The target is the TFIIS N-terminal domain of probable mediator of RNA polymerase II transcription subunit 26a, from Arabidopsis thaliana.

Target sequence: DEVMRIRDILSNKDDEKDSVLLESLRKLESMSMSVDILKDTEIGKAVNGLRRHSSDKISKLAKTLFAEWKRLVDQW

Starting nanobody, numbered sequentially along the chain: QVQLVESGGGMVQPGGSLRLSCAASGFLVFAYAMSWVRRAPGKGPEWVSVIEGLSGETSYADSVEGRFTISRDNAKNTLYLQMNSLKPEDTALYYCARDRSPSSSGELGYWGQGTQVTVSS

Predicted structure:
């Protein structure tokens, strides 16, 4: 589905434009994420790879999303 | 309750391969740092590999890097260790372990009974 499509885009980060990566992260930010989706898709792994991205906009958003999802998993 | 059950050990010749499994219950493997630890005869525990929870990052001891691969199947709630190019010095009882806390602190709070791997001619 859409989360899996975004996961594939983010996993291919070396071949994608920064604007595409940022748009993808913003789409994830707008979505209602769940532990089951995180577990089934491994989108957290893909976003983790962007936390150290050279673009501050990308790395900051990736860190924000990862922290939010970490809270979901920890509270589950 | 938390349970970890290792399997897949056996006897193998040098250069051989084995895949160890660790069936977990009572928690989601996905949520915790999961490790393989081994204990050779007469020696203390030696950390082998870890896979982090949400991030999925993996790390390996220098002695096994390039030969062993840690992985997981979240649908089966199972951790794996693929061991290739096995050497006699890999002979040990292999344990699957869960970190005591969600952060990777290096303190292993839960582990199974272990599965024996023997590499000899």
């Amino acid at each position: 589905d859409e989360v899996m499509r975004i996961r594939d885009i983010l996993s291919n980060k070396d071949d994608e434009k920064d604007s595409v990566l940022l748009e993808s992260l913003r789409k994830l930010e707008s979505m209602s994420m769940s532990v089951d989706i995180l577990k089934d898709t491994e989108i957290g792994k893909a976003v983790n790879g962007l936390r150290r991205h050279s673009s501050d906009k990308i790395s900051k958003l990736a860190k924000t999303l990862f922290a939010e999802w970490k809270r979901l998993v920890d509270q589950w | 309750q938390v349970q970890l059950v290792e399997s897949g050990g056996g006897m193998v010749q040098p250069g051989g391969s084995l895949r160890l499994s660790c069936a977990a219950s009572g928690f989601l493997v996905f949520a915790y740092a999961m490790s393989w630890v081994r204990r050779a005869p007469g020696k203390g525990p030696e950390w082998v590999s870890v896979i982090e929870g949400l991030s999925g990052e993996t790390s390996y001891a220098d002695s096994v890097e390039g030969r062993f691969t840690i992985s997981r199947d979240n649908a089966k709630n199972t951790l794996y260790l693929q061991m290739n190019s096995l050497k006699p010095e890999d002979t040990a009882l292999y344990y699957c372990a869960r970190d005591r806390s969600p952060s990777s602190s290096g303190e292993l709070g839960y582990w199974g009974q272990g599965t024996q791997v023997t590499v000899s001619s």

Nothing here is measured in a lab: all structures and effects on binding are computed predictions.

## Round 1: G56A, P102S, S103N

The binder's Gly56 grazes target Lys45, its Pro102 grazes target Lys70 and Asp74, and its Ser103 has no lasting contact. What do G56A, P102S and S103N do together?

Result: The trio is predicted to boost binding and becomes the baseline. Ala56 rests its new methyl against target Lys45, Ser102 hydrogen-bonds to target Asp74, and Asn103 brushes target Lys70. Serine offers a carboxylate the donor that proline lacks, which may help, though no swap is isolated.

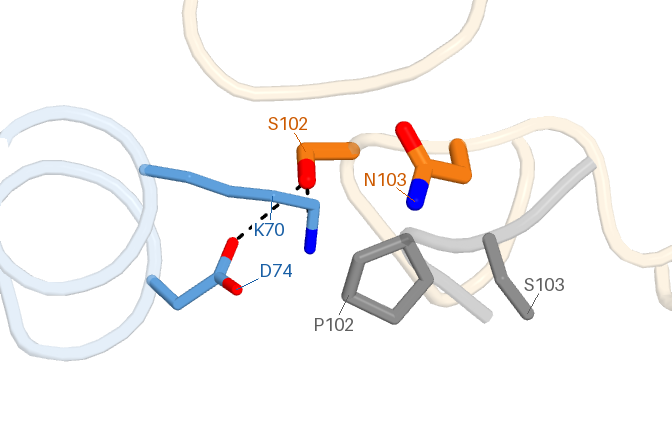
P102S and S103N, with old side chains in gray, new ones in orange, and target Lys70 and Asp74 in blue. Only one of the repeated predictions is pictured each time, with dashes for its possible hydrogen bonds; a bond that most other predictions lack is treated as absent in the text.

## Round 2: L54Y

Leu54, in the binder's CDR2 loop, nestles among target Leu38, Gly44, Phe66, Trp69 and Lys70. How does L54Y fare there?

Result: It is predicted to be strongly deleterious, and the binder can no longer be placed reliably. Tyrosine's ring and hydroxyl may be too bulky and polar for this largely greasy pocket.

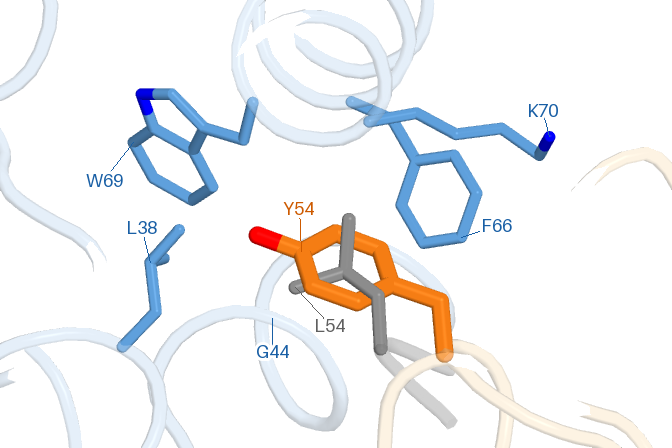
L54Y among target Leu38, Gly44, Phe66, Trp69 and Lys70.

## Round 3: A33G

The binder's Ala33, in CDR1, makes no consistent contact with the target. What happens when A33G removes its methyl?

Result: The swap is predicted to be neutral and is not kept. Gly33 also stays off the target, and binder Phe30 picks up target Val35 without evident benefit.

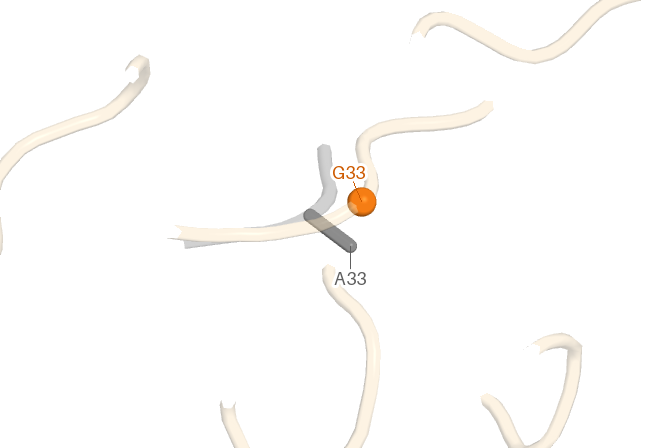
A33G, with no target residue near enough to draw.

## Round 4: L54T

L54T puts threonine where binder Leu54 meets the pocket around target Phe66 and Trp69. What does a smaller side chain do here?

Result: Predicted binding diminishes sharply, with no trustworthy pose. Threonine is short and partly polar, so it probably cannot fill the hydrophobic space that leucine occupies.

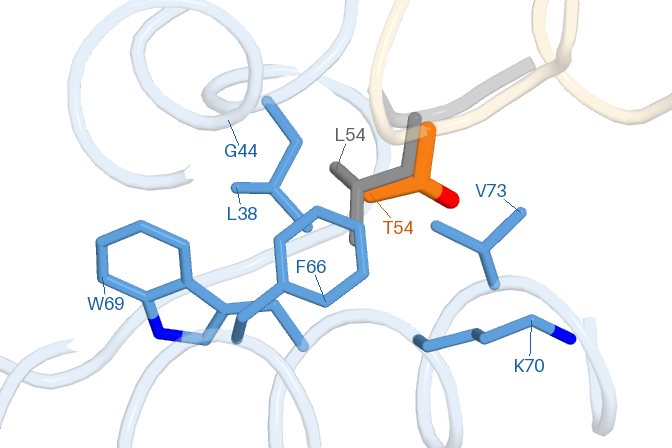
L54T with target Leu38, Gly44, Phe66, Trp69, Lys70 and Val73.

## Round 5: A33G, S102V, S105R

Binder Ser102 hydrogen-bonds to target Asp74, while binder Ala33 and Ser105 have no regular partners. What comes of combining A33G, S102V and S105R?

Result: The combination is predicted to be deleterious. Val102 touches Asp74 but has no hydroxyl to offer it, a plausible cost even though binder Asn103 takes up a bond there. Binder Phe30 gains target Val35, but binder Glu57 loses its salt bridge to target Arg52, and binder Asn74 stops leaning on target Lys39.

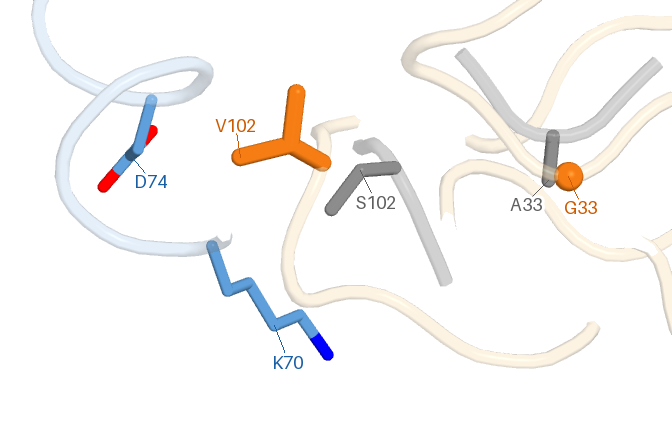
S102V and A33G, with target Lys70 and Asp74.

## Round 6: F30D, A31W, L54M

Binder Phe30 lies against target Leu38 and Lys39, binder Ala31 skims target Val73, and binder Leu54 fills the pocket. How do F30D, A31W and L54M play out?

Result: They are predicted to diminish binding greatly, leaving the pose uncertain. A charge beside Leu38, the bulk of tryptophan or methionine's different shape could each be responsible.

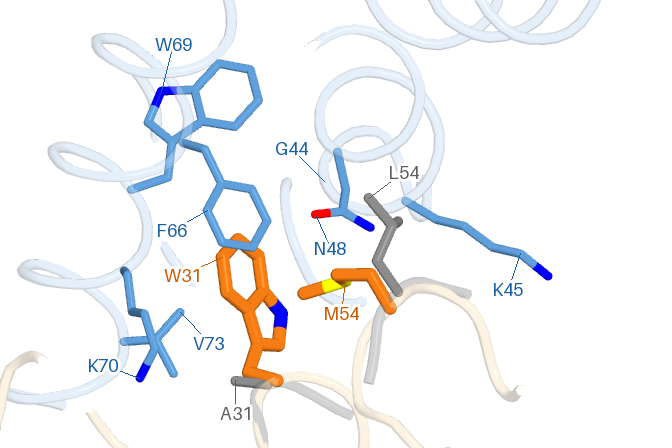
L54M and A31W, with the old binder laid onto the new pose, near target Phe66, Trp69, Lys70 and Val73.

## Round 7: A56Y

The methyl of binder Ala56 sits against target Lys45. What if A56Y supplies an aromatic ring instead?

Result: This single swap is predicted to be highly deleterious. No dependable complex emerges, which suggests there is little room at this spot beside Lys45.

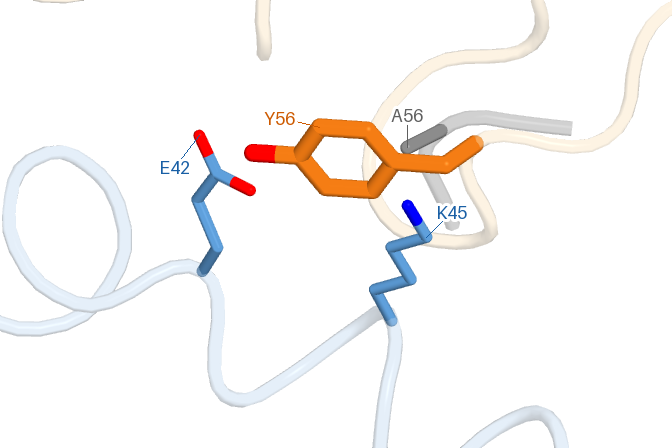
A56Y beside target Glu42 and Lys45.

## Round 8: L54V, S55V, S102W

Next to the binder's pocket residue Leu54, its Ser55 touches target Asn48 and Phe66, while its Ser102 bonds to target Asp74. What is the effect of L54V, S55V and S102W?

Result: The prediction is severely diminished binding, without a clear docking position. Valine may reach too little of the pocket at 54 or crowd 55, and tryptophan replaces a small donor with a large ring. These effects cannot be separated.

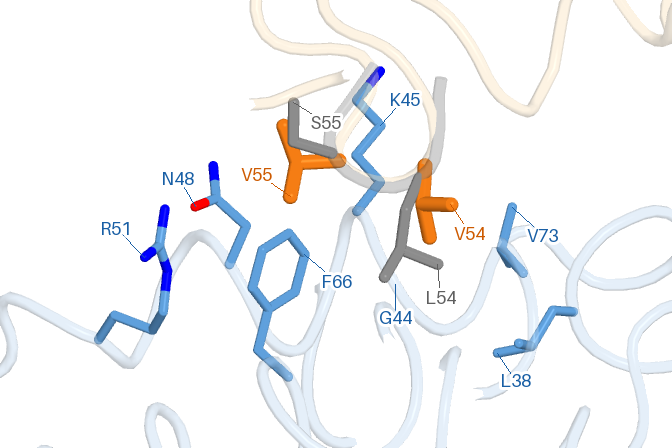
L54V and S55V, with target residues including Leu38, Gly44, Asn48 and Phe66.

## Round 9: F30E, E57W, S102H

Binder Glu57 hydrogen-bonds to target Asn48 and pairs with target Arg52. Binder Phe30 covers target Leu38 and Lys39, and binder Ser102 engages target Asp74. Where do F30E, E57W and S102H lead?

Result: The set is predicted to be strongly deleterious, and its contacts are too uncertain to read. It puts charge on a nonpolar contact and a ring on a charged one, both likely mismatches.

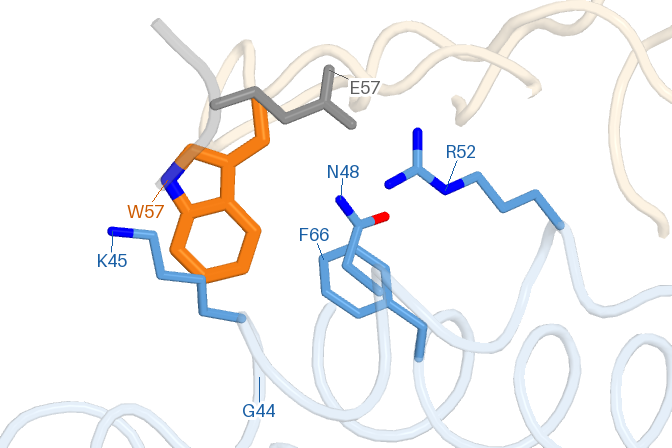
E57W with target Gly44, Lys45, Asn48, Arg52 and Phe66.

## Round 10: S102V, S105P, G109A

Of the binder's CDR3 residues Ser102, Ser105 and Gly109, only the first holds the target, at Asp74. How does the design respond to S102V, S105P and G109A?

Result: These swaps are predicted to diminish binding. Val102 only skims target Lys70 and Asp74, the other new residues find no partner, and the salt bridge to target Arg52 goes. The missing hydroxyl is again a suspect.

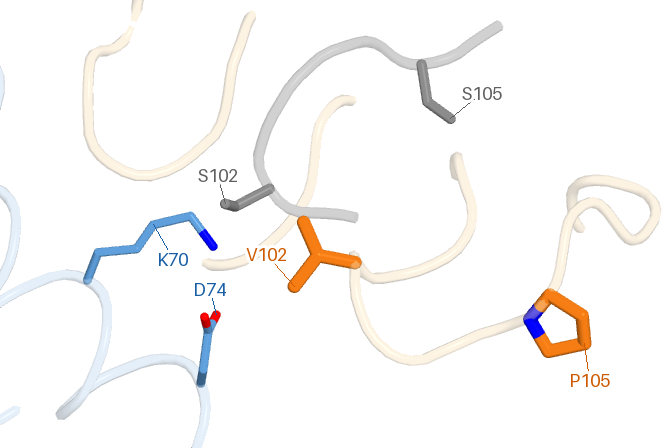
S102V and S105P near target Lys70 and Asp74, with the old binder overlaid on the new pose.

## Round 11: F30Q, L54F, A56Y

The binder's Phe30 meets target Leu38 and Lys39, its Leu54 the pocket, and its Ala56 target Lys45. What follows from F30Q, L54F and A56Y?

Result: A large deleterious effect is predicted, and the binder's placement is unresolved. A56Y did as much alone, so little can be concluded about the other two swaps.

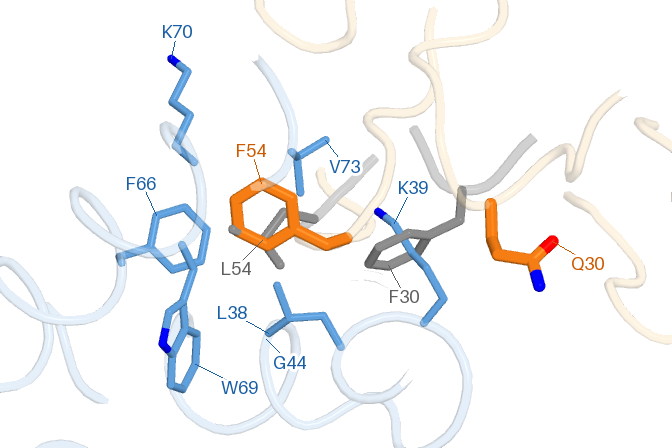
L54F and F30Q, with target residues including Leu38, Lys39, Phe66 and Trp69.

## Round 12: A33G, S102V, G109A

Binder Ala33 and Gly109 have no stable contacts, whereas binder Ser102 bonds to target Asp74. What do A33G, S102V and G109A add up to?

Result: Together they are predicted to be deleterious. None of the new residues holds the target, and both the salt bridge to target Arg52 and binder Asn74's packing against target Lys39 disappear. S102V is the common thread with rounds 5 and 10.

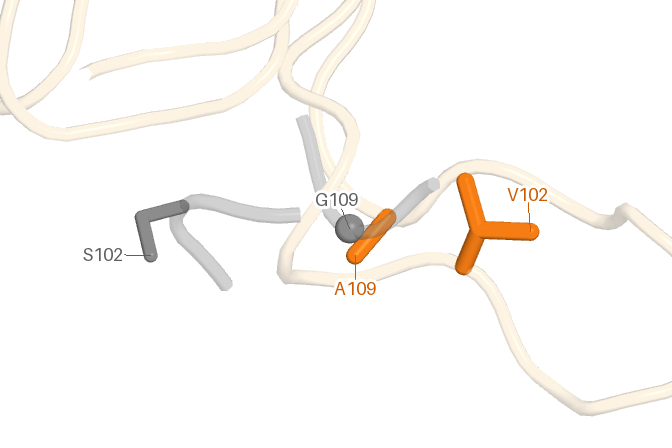
S102V and G109A, with the old binder laid onto the new pose and no target residue in range.

## Round 13: L28S, A33G, G109A

Binder Leu28, in CDR1, leans on target Lys39 and Trp76. What happens when L28S joins A33G and G109A, two swaps at positions without steady contacts?

Result: This set is predicted to be beneficial, and all three swaps enter the baseline. Ser28 keeps Trp76 but lets go of Lys39, binder Ala31 now reaches Trp76 too, and Gly33 and Ala109 remain off the target. CDR1 may settle more comfortably, but the credit cannot be assigned to one swap.

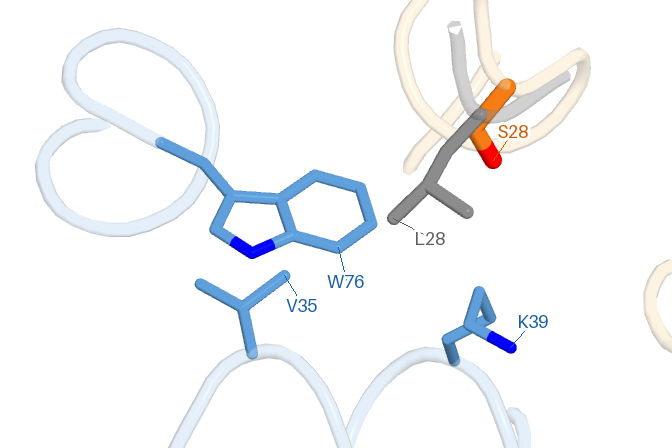
L28S with target Val35, Lys39 and Trp76.

## Round 14: A56G, S102V, S105R

In the new baseline, binder Ser102 hydrogen-bonds to target Lys70 and Asp74, binder Ala56 meets target Lys45, and binder Ser105 is unengaged. How do A56G, S102V and S105R compare?

Result: Binding is predicted to diminish. Gly56 hardly reaches Lys45, neither Val102 nor Arg105 engages the target, and binder Arg100 comes close to the likewise positive Lys70. Lost contacts and repulsion may both contribute.

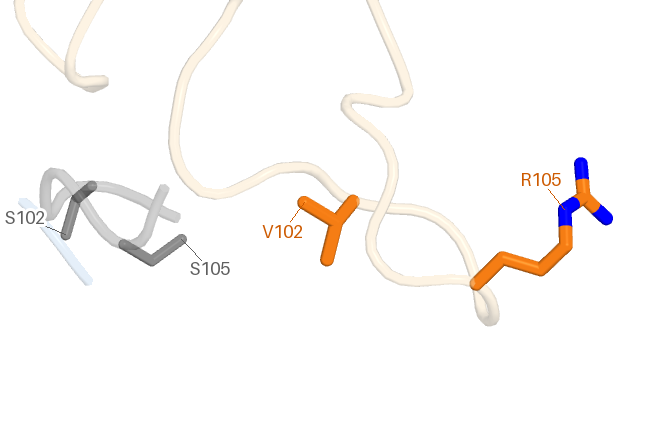
S102V and S105R, with the old binder overlaid on the new pose and no target residue close enough to show.

## Round 15: G33A, S55T, S102G

The binder's Gly33 has no target partner, its Ser55 touches target Asn48 and Phe66, and its Ser102 bonds to target Lys70 and Asp74. What about G33A, S55T and S102G?

Result: They are predicted to be heavily deleterious. Thr55 keeps the same neighbors and Ala33 stays clear, but Gly102 loses hold of the target. Binder Ala31 also leaves target Trp76, and the bridge to target Arg52 breaks. Glycine may loosen CDR3, or threonine's extra methyl may shift the fit.

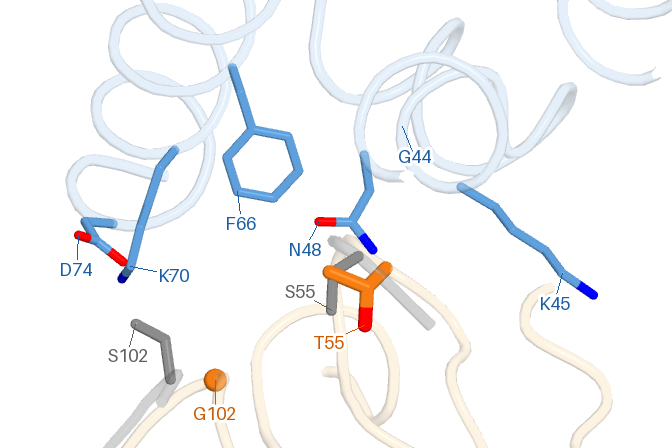
S55T and S102G, with target residues including Asn48, Phe66, Lys70 and Asp74.

## Round 16: T58I

Binder Thr58 lies in CDR2 but has no persistent target contact. Does T58I change anything?

Result: The predicted effect is neutral, so the baseline stands. Ile58 finds no partner either. Binder Ser102 trades its earlier hydrogen bonds for a backbone bond to target Lys70, and binder Ala31 leaves target Trp76, suggesting that these individual contacts are not indispensable.

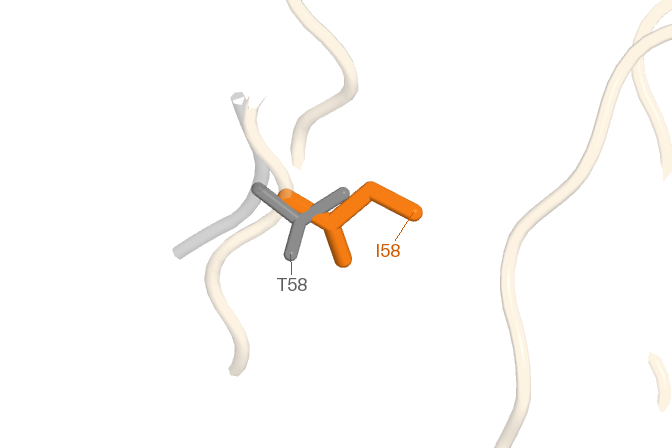
T58I, with no target residue within drawing distance.

## Round 17: S28F

Binder Ser28 rests against target Trp76. How does S28F, which sets a ring beside that tryptophan, turn out?

Result: It is predicted to be neutral and is not adopted. Phe28 still meets Trp76, while binder Ala31 loses it, the bridge to target Arg52 drops out, and binder Ser102 switches to a backbone bond with target Lys70. Position 28 seems to accept very different sizes.

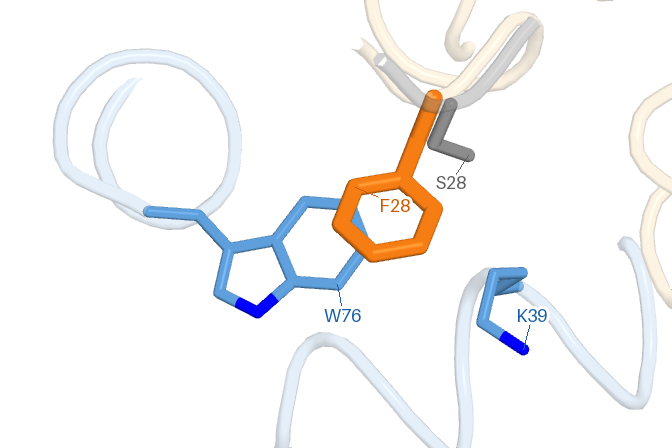
S28F beside target Lys39 and Trp76.

## Round 18: S105P

Binder Ser105 sits in CDR3 without a regular target contact. What does S105P do on its own?

Result: Proline is predicted to boost binding and joins the baseline. Pro105 has no steady contact either. Binder Ser102 now bonds to target Lys70 through the backbone, but that also happens in neutral rounds, so the contacts do not explain the gain. Proline may restrict the loop to a useful shape.

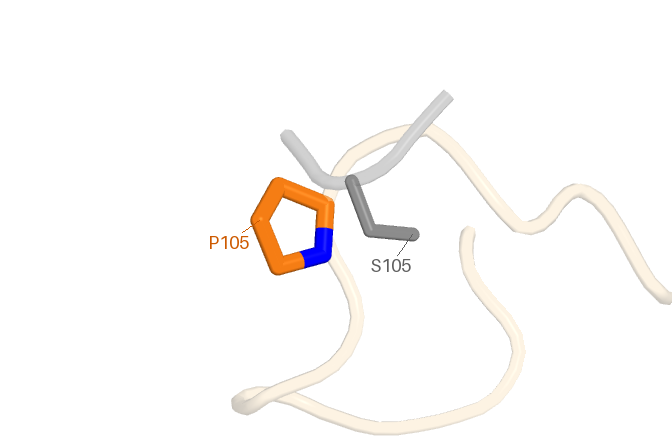
S105P, with no target residue close enough to appear.

## Round 19: F30Y, S55I, S102N

The binder's Phe30 lies on target Leu38 and Lys39, its Ser55 meets target Asn48 and Phe66, and its Ser102 bonds to target Lys70 and Asp74. What do F30Y, S55I and S102N bring?

Result: They are predicted to diminish binding steeply, and no reliable pose remains. Every swap enlarges a contact residue, so crowding is plausible, though its source is unclear.

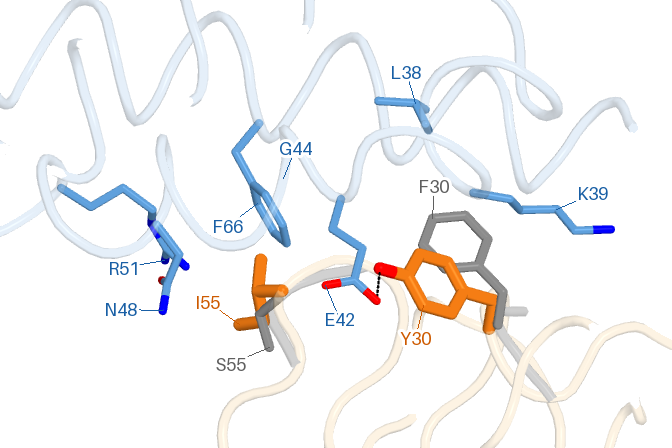
S55I and F30Y, with target residues including Leu38, Lys39, Asn48 and Phe66.

## What the target wants

The best design is the round 18 baseline, which carries L28S, A33G, G56A, P102S, S103N, S105P and G109A. Together these are predicted to boost binding greatly over the start, with a confidently modelled interface.

Final sequence: QVQLVESGGGMVQPGGSLRLSCAASGFSVFAYGMSWVRRAPGKGPEWVSVIEGLSAETSYADSVEGRFTISRDNAKNTLYLQMNSLKPEDTALYYCARDRSSNSPGELAYWGQGTQVTVSS

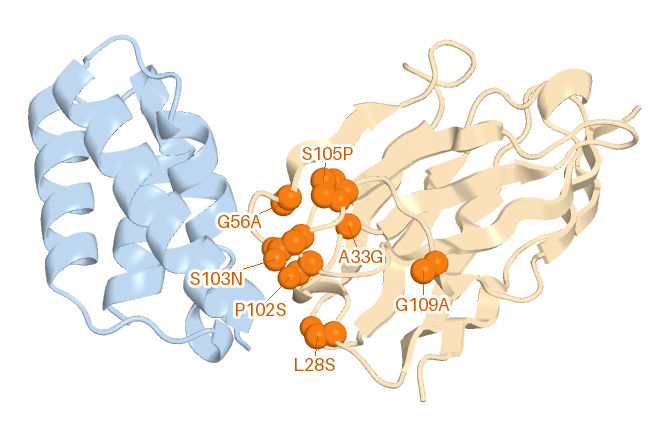
The final complex, with the target in pale blue, the binder in pale orange and side chains that differ from the start as orange spheres.

The predictions favor a closely fitted CDR2. Binder Leu54 fills the pocket at target Gly44, Phe66, Trp69 and Lys70, followed by small residues: Ser55 against target Asn48 and Phe66, and Ala56 against target Lys45. In CDR1, binder Phe30 gives target Leu38 and Lys39 a hydrophobic partner, while binder Ala31 and the more tolerant position 28 meet target Trp76.

Around this core, the favored design matches polar groups. Binder Glu57 pairs with target Asn48 and Arg52, and the binder's framework residues Arg72 and Asn74 engage target Glu42. In CDR3, the predictions favor serine at 102 facing target Lys70 and Asp74, with binder Asn103 also bonding to that lysine and proline at 105.

The clearest things to avoid are tyrosine or threonine at 54 and tyrosine at 56, each predicted to be strongly deleterious alone. Every design that replaces binder Phe30, Ser55, Glu57 or Ser102 is also predicted to bind less well, although those swaps only ever appear alongside others.